User: The target is the RNA polymerase alpha subunit C-terminal domain-containing protein from Cytophagales.

Target sequence: MKKLPPGDPLILYIPVDELPIIEELSAFMRQMEFKNLKEMLEFSAPDLLKTKGFGYRCLQSLLSLLDDHGCIELLRERDNF

Starting binder: MTEAEKRRRRGEIAVRFYLRRARRLGPRKRHRLTRAFLRFQDEYLALGPLDPTEEEIRAALEGYIDW

In silico complex, binder last:
């Protein structure tokens, strides 16, 4: 599987078990059946915070990860629909 | 409003302020803002008031930014 969609950072497709995130966030992603960040980031930050199991520790881990990869903009501040 | 709902409201308002500002910054200032927001989460959102106004949240976050 060498093809990646154009314009998508590689971090979006790293499996949950390989992401350098806290266990609380890993458990949340598995609970929601998100396979990777691409699926999780289809939801805005407010939507994630409204979801049971996603609290501010999860947000902290996510922000640290995205900041480390220069991808903070992938987390939306509201729905764009 | 329950305590859980108040905590969620504060968090939603705070993260929206942070993200709106972050996307207007270059990489270096964006990193500084992100570090400040993480400290803000550990301190203000853990120990501060449960029912602040939006302006109180904005002002509190501004106090964490070391430009």
């Amino acid at each position: 599987m060498k093809k990646l969609p154009p314009g998508d950072p590689l971090i979006l497709y790293i499996p949950v078990d390989e992401l350098p995130i806290i266990e609380e966030l890993s458990a949340f992603m598995r609970q929601m059946e998100f396979k990777n960040l691409k699926e999780m980031l289809e939801f805005s930050a407010p939507d994630l915070l409204k979801t049971k199991g996603f609290g501010y520790r999860c947000l902290q881990s996510l922000l640290s990860l995205l900041d480390d990869h220069g991808c903070i903009e992938l987390l939306r501040e509201r729905d764009n629909f | 409003m329950t305590e859980a709902e108040k905590r969620r409201r504060r968090g939603e308002i705070a993260v929206r302020f942070y993200l709106r500002r972050a996307r207007r910054l270059g990489p270096r200032k964006r990193h500084r803002l992100t570090r400040a927001f993480l400290r803000f989460q550990d301190e203000y959102l853990a120990l501060g008031p449960l029912d602040p106004t939006e302006e109180e949240i904005r002002a509190a976050l501004e106090g964490y930014i070391d430009w």

Reply: All structures and binding outcomes here are computed predictions rather than measurements.

User: The first design makes F37D and Q41E in the binder's second helix, where F37 touches target L63 and Q41 touches target Y56. What happens?

Reply: It is expected to hurt, and no reliable bound arrangement emerges. Two new negative charges probably suit this largely nonpolar surface poorly. The starting binder remains the baseline.

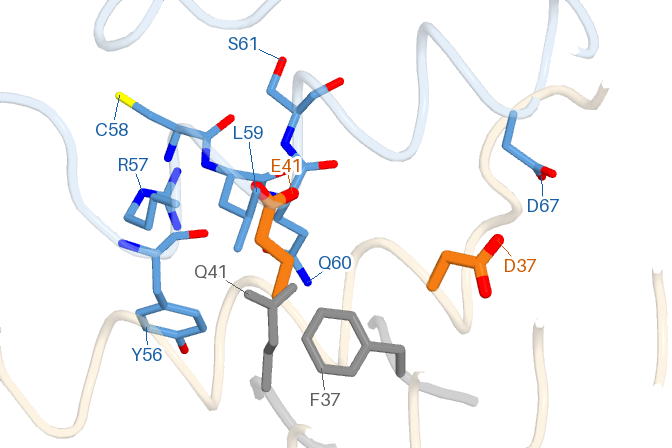
F37D and Q41E overlaid on the earlier pose near target Y56, L59 and Q60, with old side chains gray, new ones orange and target residues blue. Dashes in these pictures mark polar contacts in a single prediction; only those that persist from model to model count as bonds in the text.

User: What about Y18F with K29R? Binder Y18, in the first helix, meets target L63, while K29 has no lasting contact.

Reply: This is a large predicted gain and becomes the baseline. F18 still meets L63, R29 stays free, and binder H31 adds packing against target D67. Dropping a hydroxyl beside leucine may help, but neither substitution can be credited alone.

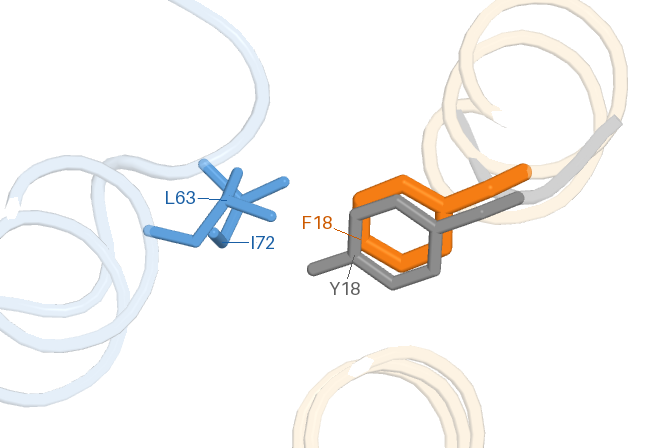
Y18F beside target L63 and I72.

User: And R23N with H31K? Binder R23 forms a salt bridge with target E77, and H31 hydrogen-bonds to target D67.

Reply: The modelled interaction gets much weaker, leaving the binder's placement uncertain. Asparagine cannot form that salt bridge, and lysine may fit D67 less well than the histidine ring.

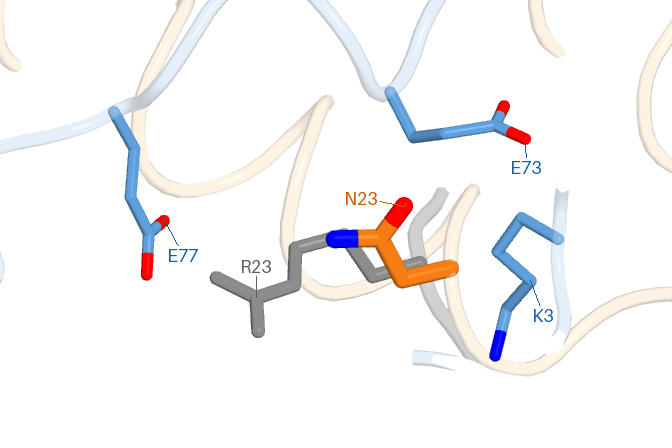
R23N near target E73 and E77.

User: Next come E12K and Q41F. Binder E12 lies against target L49 and salt-bridges to K50, while Q41 grazes target Y56, L59, Q60 and L63.

Reply: Expect a much weaker binder. K12 touches only target P46, and F41 rests on Y56, L59 and Q60. Placing a positive charge near K50 is a plausible cost, though the ring could also contribute.

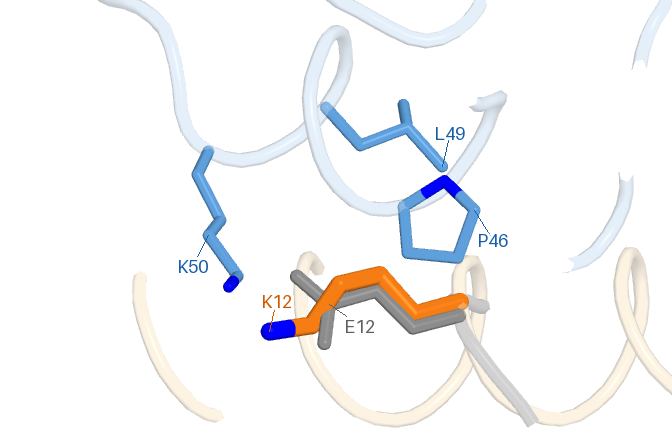
E12K near target P46, L49 and K50.

User: Binder L38 sits against target Q60 and L63. How does L38V fare?

Reply: It brings a large predicted loss, with no dependable docking. Valine is shorter and less comfortable in a helix, so being hydrophobic is apparently not enough here.

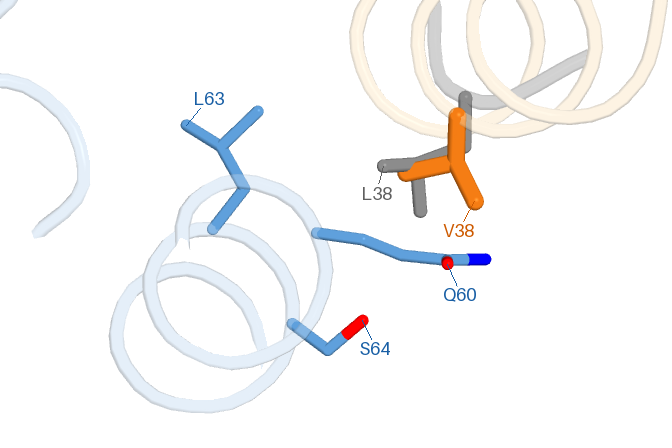
L38V beside target Q60, L63 and S64.

User: What of F18L plus L19Y? Binder F18 contacts target L63, and L19 contacts target L75 and E77.

Reply: The pair is expected to hurt badly, and the complex becomes uncertain. Leucine may underfill the ring's space at 18, or tyrosine may crowd the target's loop at 19.

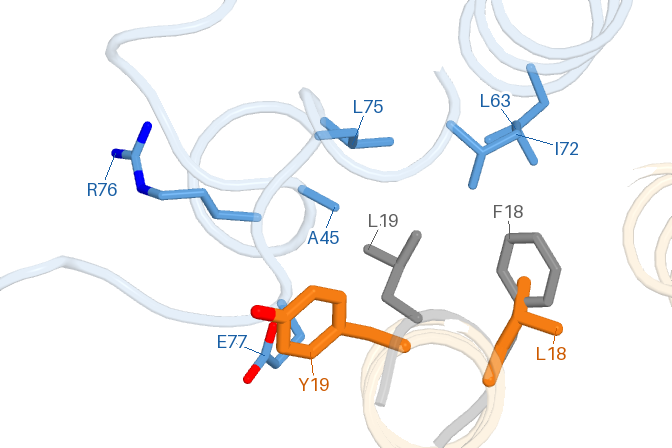
F18L and L19Y overlaid on the earlier pose near target L63, L75 and E77.

User: Suppose E12I comes alone, replacing the glutamate that touches target L49 and pairs with K50?

Reply: The modelled interaction gets much stronger, making this the baseline. I12 covers target P46, L49 and K50. Binder R8 gains packing on L49 and K50, and R16 a hydrogen bond to target E77's backbone. Covering this patch, including lysine's carbon stem, seems worth more than the salt bridge.

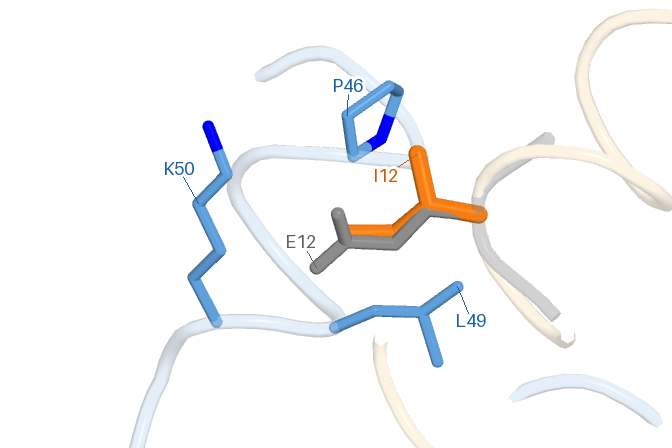
E12I beside target P46, L49 and K50.

User: How about R10E and R16H? Binder R10 has no regular partner, while R16 touches target P46 and bonds with E77, close to the positive R78.

Reply: A large loss is predicted. H16 only brushes E77, binder R20 loses its E77 salt bridge, and F18 slips off target I72. Histidine probably lacks the reach and charge for E77, although R10E may share the blame.

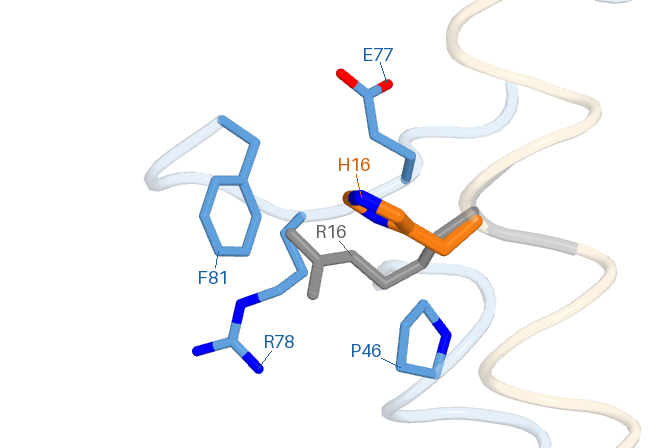
R16H near target P46, E77 and R78.

User: Now R35M with F37M. Binder R35 lightly touches target S64 and D67, and F37 leans on target L63.

Reply: This is expected to be a far weaker binder, without a settled position. Flexible methionine may replace the ring poorly, and a positive charge near D67 also disappears.

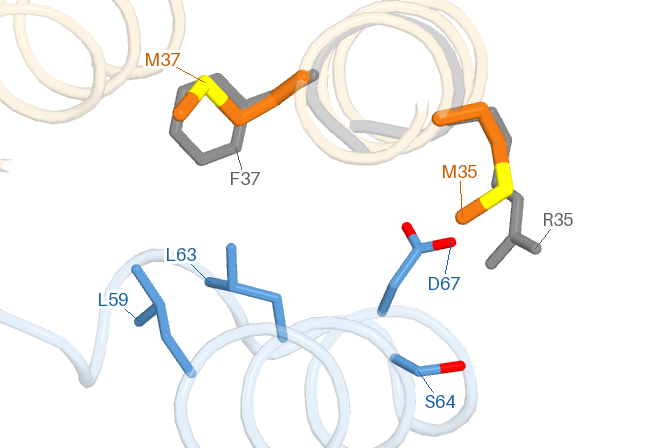
R35M and F37M overlaid on the earlier pose near target L63, S64 and D67.

User: Binder A46, in the second helix, makes no consistent contact. What does A46I do?

Reply: Predicted binding is essentially unchanged, so the baseline stays. Isoleucine finds no partner either, which probably explains the indifference.

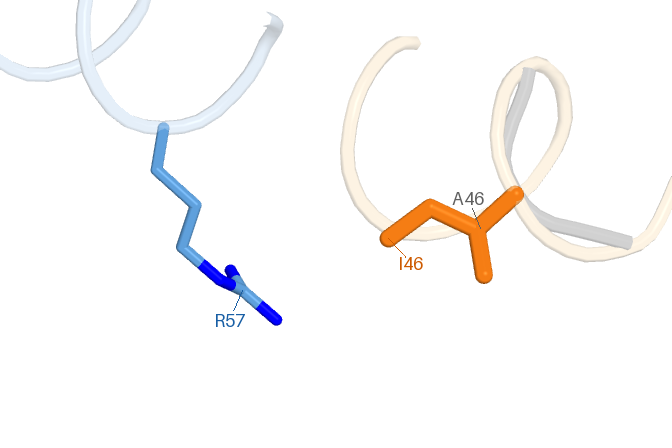
A46I with target R57.

User: And L19R with D42V? Binder L19 nestles against target L75 and E77, and D42 hydrogen-bonds to target Q60.

Reply: The modelled interaction weakens sharply, with no convincing complex. Arginine may be a poor neighbour for L75 despite the nearby acid, and valine's side chain cannot hydrogen-bond.

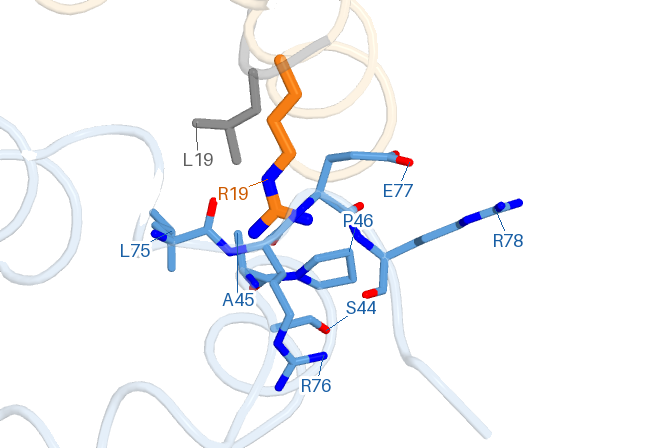
L19R overlaid on the earlier pose near target L75, R76 and E77.

User: What about F18Y with L61F? Binder F18 touches target L63 and I72, while L61, in the third helix, has no stable target contact.

Reply: The prediction hardly moves, and the baseline stands. Y18 keeps L63 but not I72, F61 stays unengaged, and binder R10 gains a hydrogen bond to target Y56. Either ring seems acceptable here, which cautions against crediting the earlier gain simply to hydroxyl removal.

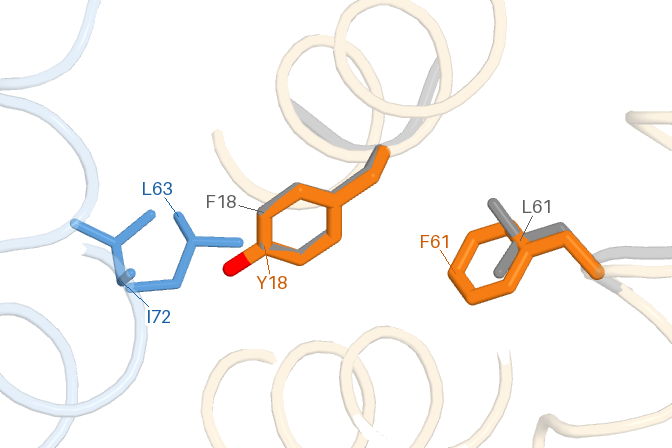
F18Y and L61F, with target L63 and I72.

User: Then F18N and R20Y? Binder F18 lies on target L63 and I72, and R20 salt-bridges to target E77.

Reply: Together they are expected to hurt greatly, and no trustworthy pose remains. Losing hydrophobic cover, a charge pair or both could explain it.

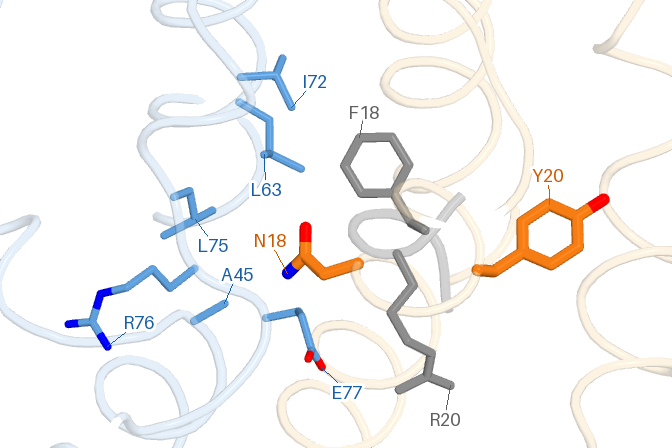
F18N and R20Y overlaid on the earlier pose near target L63, I72 and E77.

User: How do R7I and Q41I fare? Binder R7 has no persistent contact, and Q41 skims target Y56, L59, Q60 and L63.

Reply: They give a predicted gain and form the new baseline. I7 rests against Y56 and hydrogen-bonds to it through the binder's backbone, while binder R10 also bonds to Y56. I41 settles onto Y56, L59 and Q60. Enclosing the tyrosine with nonpolar side chains likely helps, though their shares are unknown.

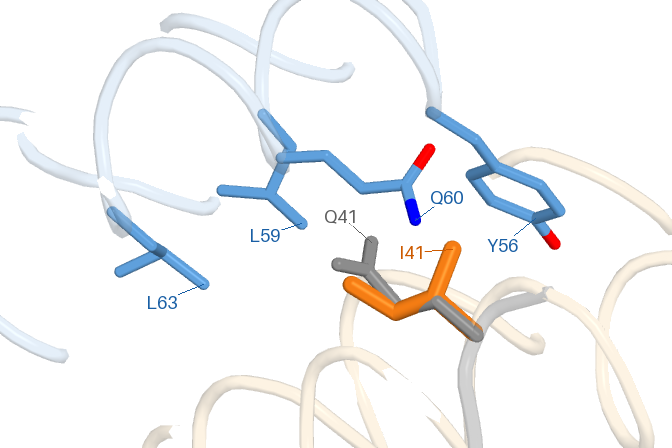
Q41I beside target Y56, L59, Q60 and L63.

User: Consider G11T with A59E. Binder G11 just reaches target L49 and Y56, and A59 has no steady partner.

Reply: The modelled interaction gets weaker. T11 contacts L49, E59 stays free, and binder R23 gains a salt bridge to target E77. However, binder I7 and R10 lose their hydrogen bonds to Y56, as does L38's backbone to target Q60. Threonine may wedge the surfaces apart.

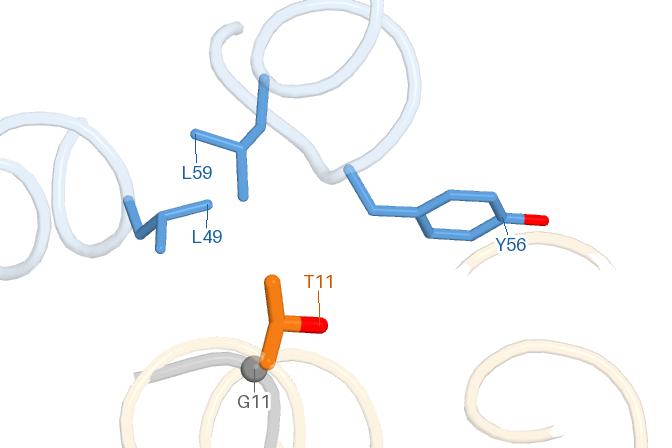
G11T near target L49, Y56 and L59.

User: Binder I12 spans target P46, L49 and K50. What follows from I12A?

Reply: It is a predicted loss. A12 reaches only P46, and although binder V15 now touches P46 too, R16 loses its salt bridge to target E77. Alanine appears too small to cover the patch.

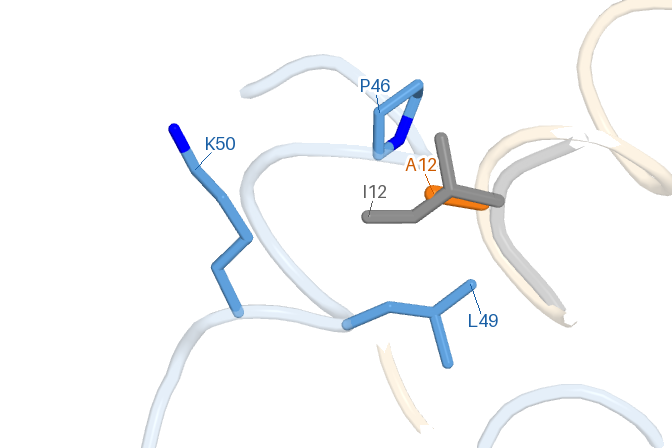
I12A beside target P46, L49 and K50.

User: And R23H with D42N? Binder R23 hydrogen-bonds to target L75's backbone, and D42 to target Q60.

Reply: Expected binding stays about level, so neither is kept. Both hydrogen bonds survive and H23 adds contact with target E73, while binder F18 loses target I72 and L38 its backbone bond to Q60. Keeping these polar links may matter more than keeping the charges.

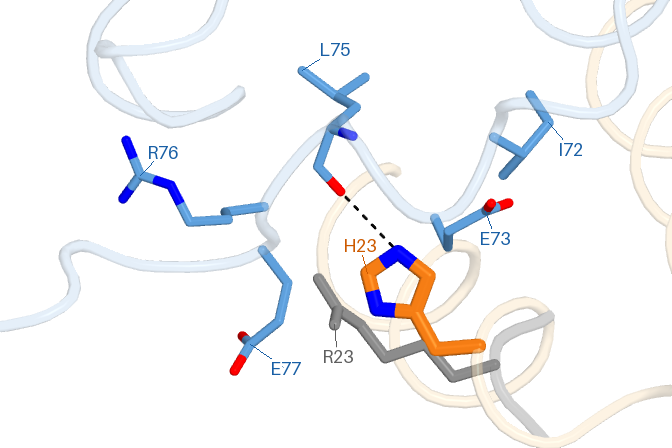
R23H near target E73, L75 and E77.

User: Which design is best overall?

Reply: The one carrying R7I, E12I, Y18F, K29R and Q41I. It is expected to be a much stronger binder than the start, with a confidently modelled interface.

Final binder: MTEAEKIRRRGIIAVRFFLRRARRLGPRRRHRLTRAFLRFIDEYLALGPLDPTEEEIRAALEGYIDW

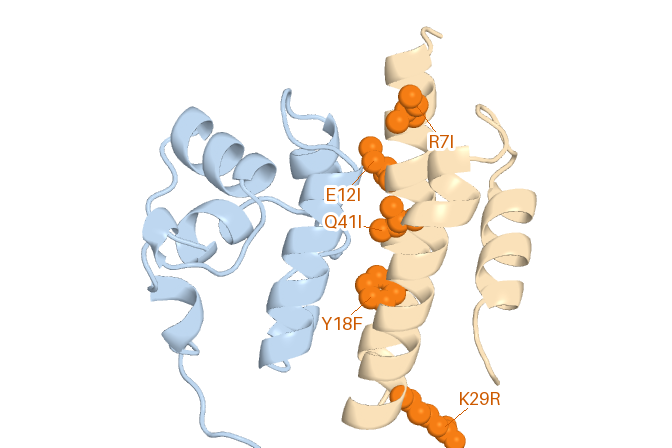
The final complex, with the target pale blue, the binder pale orange and substituted side chains as orange spheres.

User: What does this target want from a binder?

Reply: The predictions favor nonpolar cover from the binder's first two helices. Single substitutions give the clearest evidence: isoleucine at 12 over target P46, L49 and K50, and leucine at 38 against target Q60 and L63. Paired substitutions suggest isoleucines at 7 and 41 around target Y56, aromatic rings at 18 and 37 by target L63, and leucine at 19 by target L75.

Around that core, they favor arginines at 16 and 20 for target E77, histidine at 31 for target D67, and hydrogen-bonding side chains at 23 and 42. They argue against shrinking 12 or 38 and, less certainly, against bulk at 11 or charges at 12, 19, 37 and 41.